# Designing a minibinder for an archaeal CARDB domain

The target is a CARDB domain-containing protein from Archaea. The binder's site spans strands carrying both acidic and hydrophobic side chains, along with the neighboring loops.

Target sequence: MGLLDSILGKTSDEPPPKATANPFNVSIAFAPLRLSAHNRSSVNLIVKVKNISRSPQMISVDALLQKGAMLGFDPACINKAAEKRVGELQPGDTTEAQITLWSNSQTKPGSYSVEVSVYSHYISYDKVLNYIKKSTTIRAV

Starting binder, a helical design of 78 residues: DDDDDESEEERQYRELAFHRAYERFLAQYGIDLSPAQREKMKRRFIALQRAASAARLADFSDLGSQEAFKLRFLRLLQ

This is the structural model for those sequences.
């Protein structure tokens, strides 16, 4: 279904651009800075993305938790991966993607690693031109 | 799938998208692989995902289908 439509729709499109080297500046922050251990709580993972290339970039953001993390992208802490589709970002512009990260009653105190990837796309989100990956940590206290 | 009009660049773009899906899958199920296993099992992941897509009449939003896919992948890990 989607595959046939994609193939047929591409006959009138421009050729795909070549992948560019790092088209983004990425910064990561949490608000608030810490989660609660042994208790339900949440923070916003804030991913600021600046398009430092000369072309518009269609972007999405992934956040992945480390093995064994007692956190999640839902209140029950079941989902260990999250995606935010941002859309098109013009050259020189900055956007902010926010992803909610949760702790629960089983969350032990400690530092937890979060791997953030920003993807650029050609035409649709199922094609990736390039990406940049950046790791950060958050504490549960 | 054979895309006669697809360029080498477009093929690379799809390969990066498969990599993204694979990394999400490993994170979601807490699967820890050595560097060698990560590359080896990536090909198996792609084959399983294509097989699941070919059976498109099944609804992949169903939790049973997600668990079945996970179990099939884990069996290949031995």
């Amino acid at each position: 279904m989607g595959l046939l439509d994609s193939i047929l729709g591409k006959t009138s499109d421009e050729p795909p651009p070549k992948a560019t080297a790092n088209p983004f500046n990425v910064s990561i922050a949490f608000a608030p800075l810490r989660l609660s251990a042994h208790n339900r709580s949440s923070v916003n993972l804030i991913v600021k993305v600046k398009n430092i290339s000369r072309s518009p970039q269609m972007i999405s953001v992934d956040a992945l938790l480390q093995k064994g993390a007692m956190l999640g992208f839902d209140p029950a802490c079941i989902n260990k991966a999250a995606e935010k589709r941002v859309g098109e970002l013009q050259p020189g512009d900055t956007t902010e993607a926010q992803i909610t990260l949760w702790s629960n009653s089983q969350t032990k105190p400690g530092s937890y690693s979060v791997e953030v990837s920003v993807y650029s796309h050609y035409i649709s989100y199922d094609k990736v031109l390039n990406y940049i990956k950046k790791s950060t940590t958050i504490r549960a206290v | 799938d054979d895309d006669d009009d697809e360029s080498e660049e477009e093929r690379q773009y799809r390969e990066l998208a498969f990599h993204r899906a694979y990394e999400r899958f490993l994170a979601q199920y807490g699967i820890d692989l050595s560097p060698a296993q990560r590359e080896k099992m990536k090909r198996r992941f792609i084959a399983l995902q294509r097989a699941a897509s070919a059976a498109r009449l099944a609804d992949f939003s169903d939790l049973g289908s997600q668990e079945a896919f996970k179990l099939r992948f884990l069996r290949l890990l031995q």

All structures and binding effects here are model predictions, and experiments might show something different.

The binder initially docks through helix 1. Its Y13 lies against target Y122 and K127 to L129, its R20 and R24 face target D62 and E83, and its Q28 hydrogen-bonds to the target backbone at I78, K80 and A81. Each round is compared with the reference, the best design so far. Substitutions always refer to the binder.

## 1. E10V and L16I

Both positions are in helix 1. E10 grazes target K127, while L16 rests on target V128 and Y131.

The variant ranks worse and is dropped. It has no reliable pose to explain why, though valine and isoleucine both branch at the beta carbon and may weaken the helix.

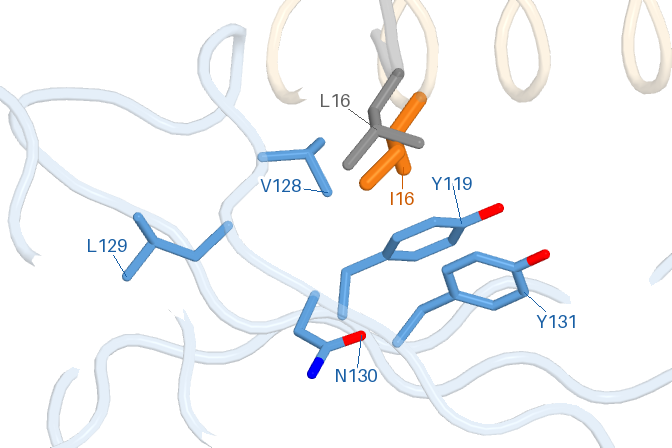
L16I near target V128 and Y131, with the old side chain gray, the new one orange and target residues blue. In every panel, a dashed line is a polar contact in that particular model; only those that persist from model to model count as bonds in the text.

## 2. R24W and D32E

R24 in helix 1 forms salt bridges with target D62 and E83 and touches L64. D32, in the following loop, pairs with target K67.

Predicted binding is far worse, and the model cannot place the binder with confidence. Since D32E keeps its charge, the likelier cause is tryptophan removing a positive charge beside the target's acids.

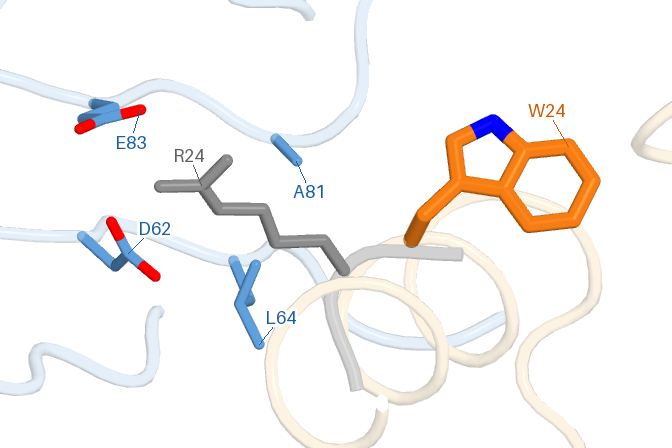
R24W laid onto the reference pose, near target D62, L64 and E83.

## 3. R20T and G30Y

R20 in helix 1 hydrogen-bonds to target S60, pairs with D62 and E83, and lies against Y119. Loop residue G30 only brushes target K67.

This design is far inferior by the score, with an uncertain pose. Threonine lacks arginine's reach and charge, although replacing a flexible glycine may also strain the loop.

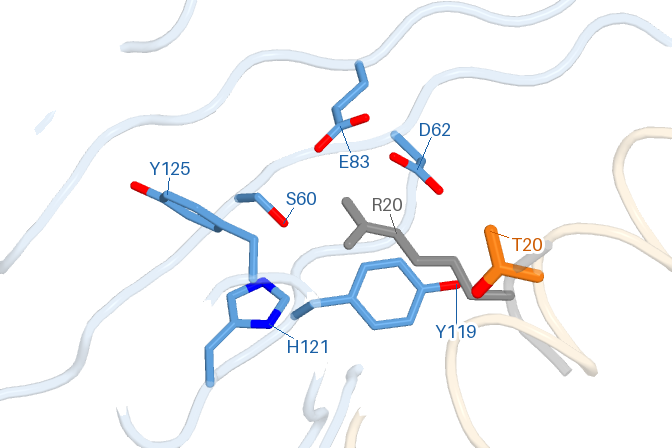
R20T laid onto the reference pose, near target S60, D62, E83 and Y119.

## 4. A27V and L63Q

A27 in helix 1 touches target L64. L63 in helix 3 has no lasting target contact.

The pair is predicted to stabilize the complex and becomes the reference. In a shifted pose, V27 reaches target K80 as well as L64, and binder A17 meets target D126, while binder Q28 stops packing against K80. Q63 makes no stable contact here. Valine plausibly fills the nonpolar patch better, but its effect is not isolated.

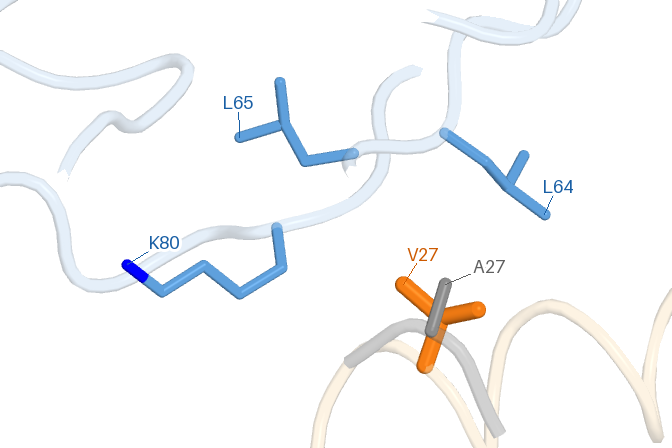
A27V beside target L64, L65 and K80.

## 5. R38K and S61A

Neither R38 in helix 2 nor S61 in a loop engages the target consistently.

The ranking is about level, so the reference stays. The new residues also lack lasting contacts. As the pose shifts, binder Q49 gains a hydrogen bond to the backbone of target D126, but salt bridges to target D62 and K67 disappear, perhaps offsetting the gain.

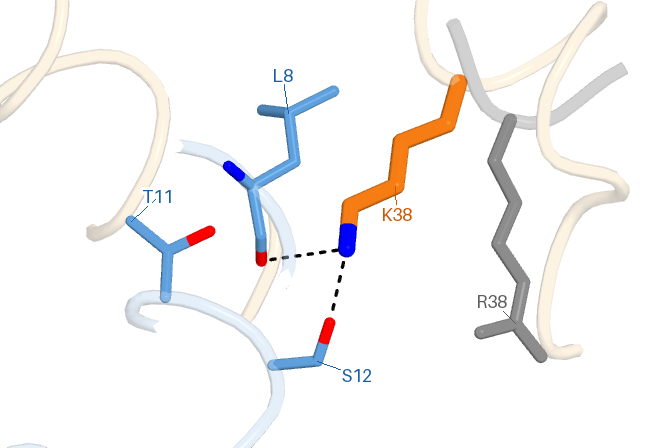
R38K near target L8, T11 and S12, with the old binder laid onto the new pose.

## 6. S61A and K70M

S61A now accompanies a substitution at K70 in helix 3. Neither original residue holds on to the target.

This combination ranks better and is carried forward. The binder repositions: A61 touches target D126 and hydrogen-bonds through its backbone to target R85. Binder Q49 bonds to the D126 backbone, while binder D32 loses its salt bridge. M70 stays clear of the target. Because S61A brought no gain alongside R38K, its value may depend on its partner.

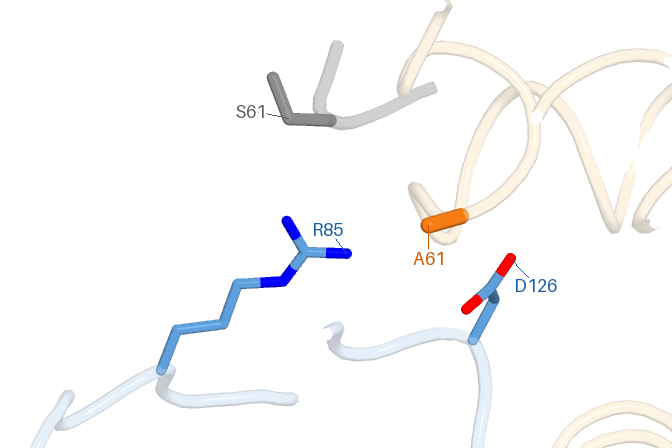
S61A near target R85 and D126, with the old binder laid onto the new pose.

## 7. E8P and R56G

E8 lies near the start of helix 1 and R56 in a loop, both without persistent target contacts.

The result is superior by the score and becomes the reference. Neither new residue engages the target, and binder E6 loses a salt bridge to target K127, so contacts do not explain the gain. Proline and glycine may suit the local backbone shape.

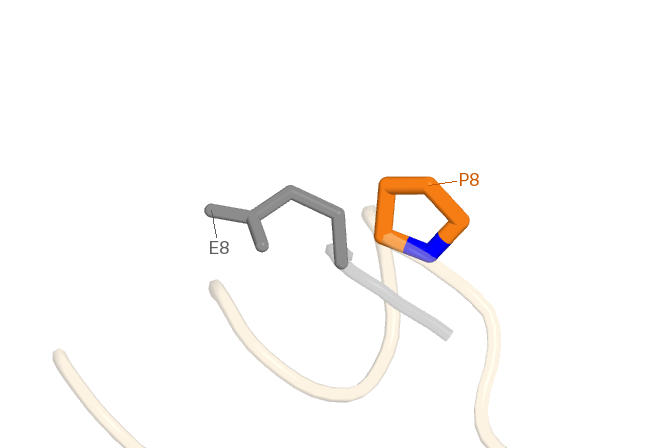
E8P, with no target residue close enough to draw.

## 8. E10W and K42R

In the current reference, E10 lies against target Y122 and pairs with K127. K42 in helix 2 has no regular partner on the target.

The substitutions are predicted to destabilize the complex greatly. W10 touches target P15, P16 and K127, while R42 stays away. In the shifted pose, binder Y13 loses its contact with target Y122 and its backbone bond to V128, and binder R14 loses its salt bridge to target D126. The bulky indole probably pulls this end of the helix out of position.

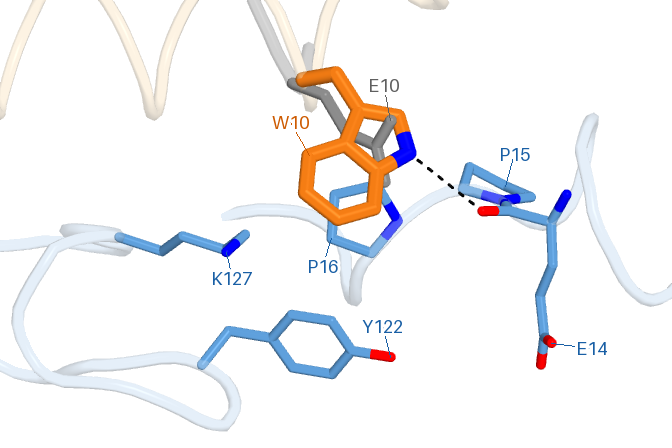
E10W near target P15, P16, Y122 and K127, with the old binder laid onto the new pose.

## 9. L16I and E39F

L16 now touches only target V128. E39 in helix 2 makes no lasting contact.

Predicted binding is essentially unchanged, and the reference stands. I16 contacts target P16, V128 and Y131, and F39 lies along target K10 to D13. Added contact with this possibly flexible N-terminal stretch seems to be worth little. The tolerance of L16I here casts suspicion on E10V in round 1, though the backgrounds differ.

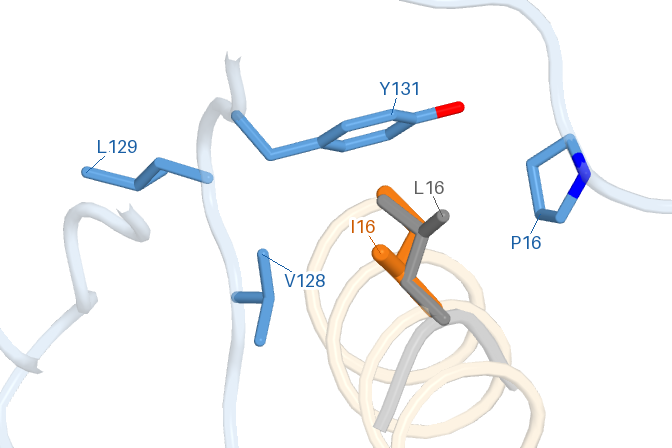
L16I beside target P16, V128 and Y131.

## 10. R14I and Y22R

In helix 1, R14 pairs with target D126 and lies against the like-charged K127. Y22, in the same helix, does not engage the target.

The variant ranks far worse and yields no dependable pose. Losing the salt bridge may matter, as may replacing an aromatic ring that could support the binder's fold.

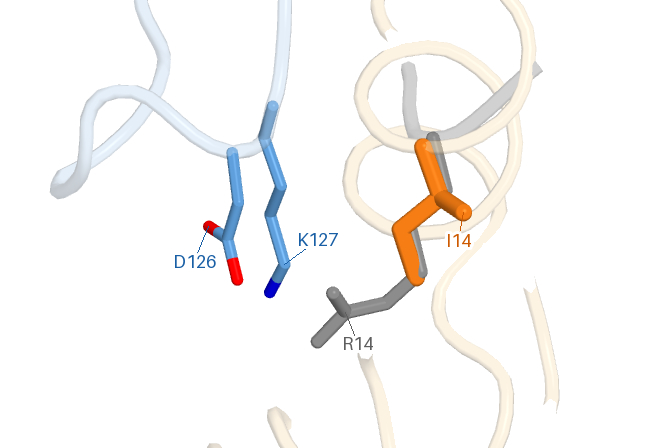
R14I laid onto the reference pose, near target D126 and K127.

## 11. Q12L and E15Q

Q12 and E15 sit in helix 1 without stable target contacts.

The score barely distinguishes this variant from the reference, which is retained. Neither replacement gains a contact, suggesting that these positions lie outside the binding face.

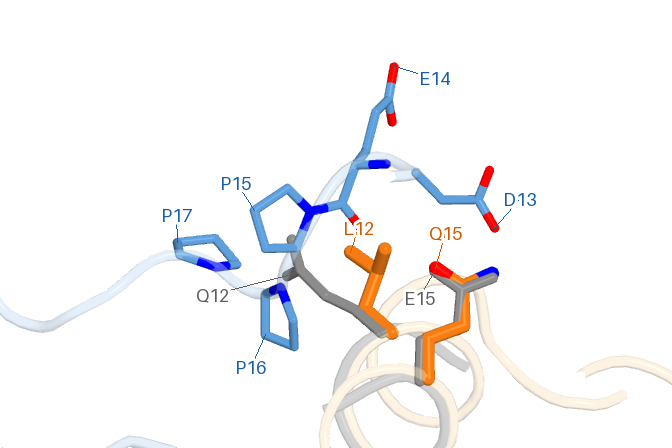
Q12L and E15Q near target D13 to P17.

## 12. E15D and V27K

E15 has no target partner, whereas V27 nestles against target L64 and K80.

The design is predicted to bind far worse, and its placement is uncertain. Lysine at 27 would put a positive charge against a leucine and beside another lysine. That is the likelier problem, although aspartate at 15 could also weaken the helix.

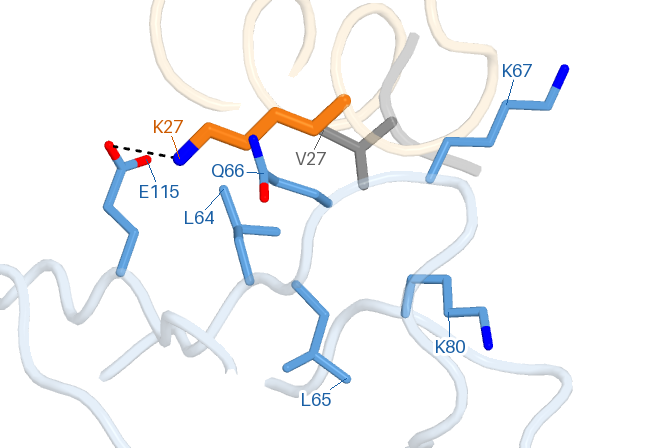
V27K near target L64, K67 and K80.

## 13. R24M and D32N

R24 pairs with target D62 and E83 and touches A81. D32 currently has no stable target contact.

The ranking falls sharply, with no trustworthy pose. Methionine has much of arginine's length but no charge. Together with round 2, this suggests that position 24 needs its positive charge, though D32 changes both times.

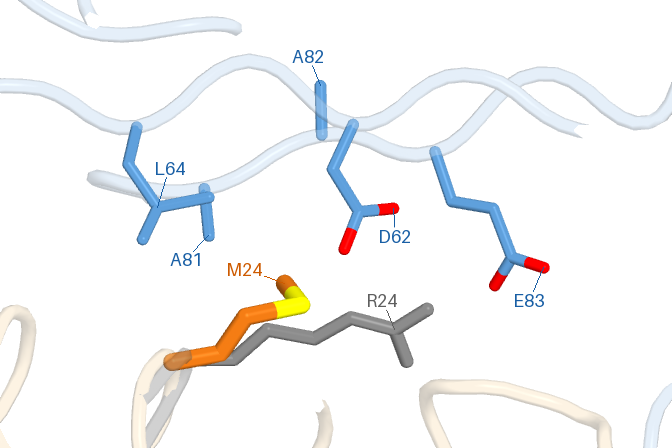
R24M laid onto the reference pose, near target D62, A81 and E83.

## 14. Y22F and Q49A

Y22 makes no lasting target contact. Q49 in helix 2 touches target D126 and hydrogen-bonds to its backbone.

The variant is predicted to bind better and becomes the reference. Neither F22 nor A49 engages the target, but the pose shifts. Binder Q28 bonds to the backbone of target A81 as binder Q63 lets go of it, and binder D32 regains its salt bridge with target K67. Some packing against target K80 and E83 is lost. The benefit may come indirectly from reseating helix 1.

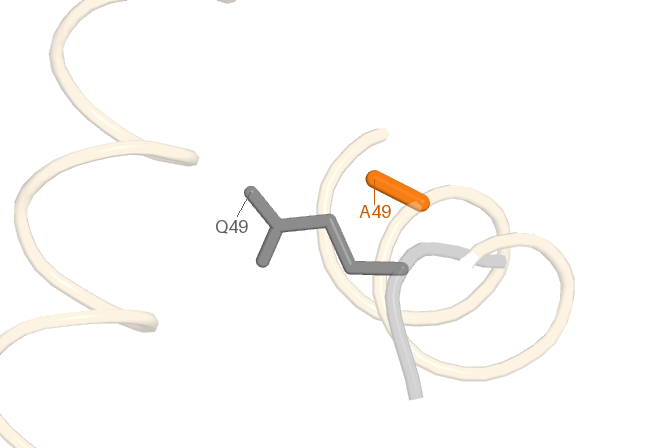
Q49A with the old binder laid onto the new pose, and no target residue close enough to draw.

## 15. R20F and V27A

R20 still engages target S60, D62, E83 and Y119, while V27 rests on target L64 and K80.

By the score, this pair is far inferior, and no clear pose emerges. The starting design docks with alanine at 27, so R20F is the stronger suspect. Like threonine in round 3, phenylalanine cannot form salt bridges.

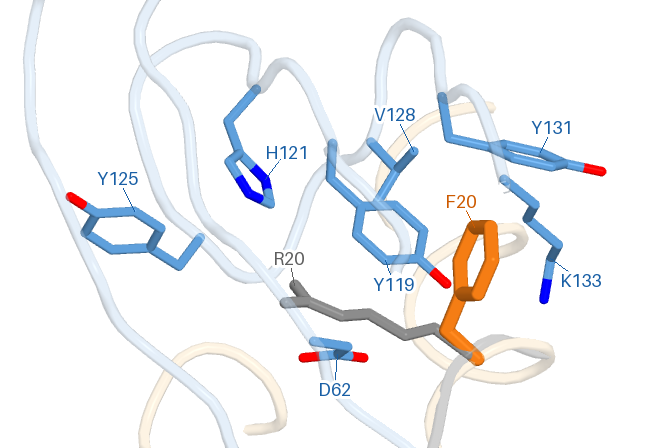
R20F laid onto the reference pose, near target D62, Y119 and H121.

## 16. Y13W and R14N

Y13 contacts target Y122, K127, V128 and L129, with a backbone-to-backbone hydrogen bond to V128. R14 pairs with target D126.

The variant ranks worse and is set aside. W13 keeps the tyrosine's contacts, while N14 trades the salt bridge for a hydrogen bond to target K127. Binder E10 loses contact with target Y122, and binder Q28 its bond to target A81. The missing charge may be responsible, but the larger ring could contribute.

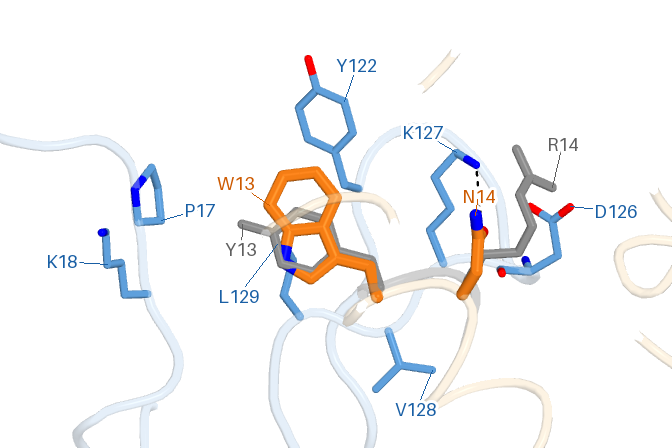
Y13W and R14N beside target Y122 and D126 to L129.

## 17. F18Y and S53R

F18 in helix 1 and S53 in helix 2 both lack persistent target contacts.

Predicted stability of the complex stays about the same, so neither substitution is kept. The pose shifts, but the new side chains find no target partners.

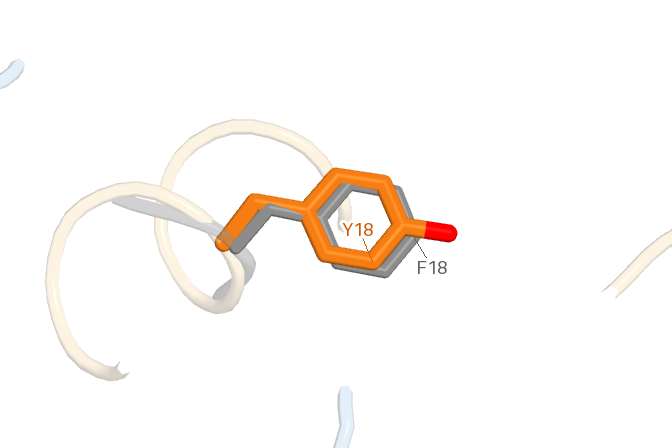
F18Y with the old binder laid onto the new pose, and no target residue close enough to draw.

## 18. M41L and A58V

Neither M41 in helix 2 nor A58 in a loop engages the target.

The variant ranks about level with the reference, which stays. These modest nonpolar exchanges add no contacts and appear to be tolerated.

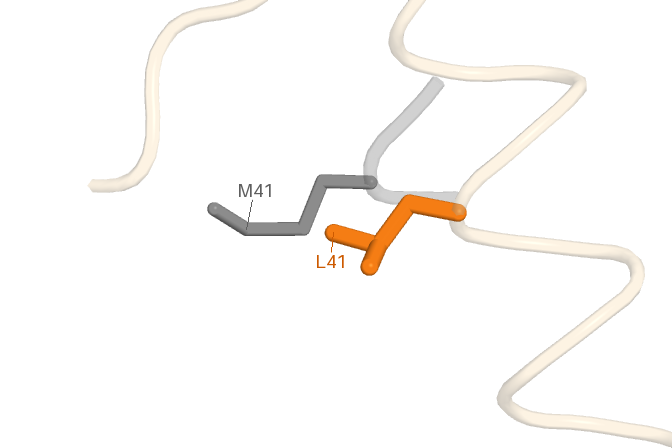
M41L, with no target residue close enough to draw.

## What this target wants from a binder

The best design comes from round 14 and carries E8P, Y22F, A27V, Q49A, R56G, S61A, L63Q and K70M. It ranks far better than the start, with a confidently predicted interface.

Final sequence: DDDDDESPEERQYRELAFHRAFERFLVQYGIDLSPAQREKMKRRFIALARAASAAGLADFADQGSQEAFMLRFLRLLQ

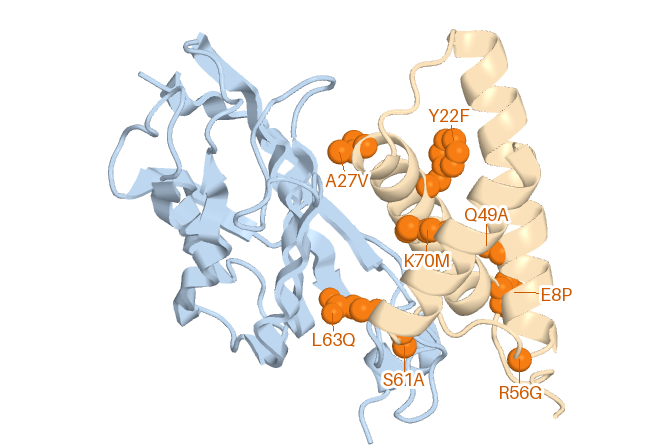
The final complex, with the target pale blue, the binder pale orange and side chains that differ from the start as orange spheres.

Since substitutions come in pairs, individual preferences remain inferences. The predictions favor arginines at the center of helix 1: R20 against target S60, D62, E83 and Y119, and R24 against target E83. Every variant replacing either ranks far worse.

Toward the helix's start, they favor an aromatic Y13 against target Y122 and K127 to L129, with nonpolar L16 on target V128. Charge pairs flank this patch, binder E10 with target K127 and binder R14 with target D126.

At the other end, they favor a compact nonpolar V27 on target L64 and K80, with Q28 hydrogen-bonding to the target backbone and acidic D32 meeting target K67. Binder A61 and Q63 add support around target E83, R85 and D126.

The predictions argue against removing the charges at binder positions 10, 14, 20 and 24, or placing lysine at 27. Extra contact with the target's N-terminal stretch shows no predicted benefit, so the favored designs preserve the charge pairs and close packing of helix 1.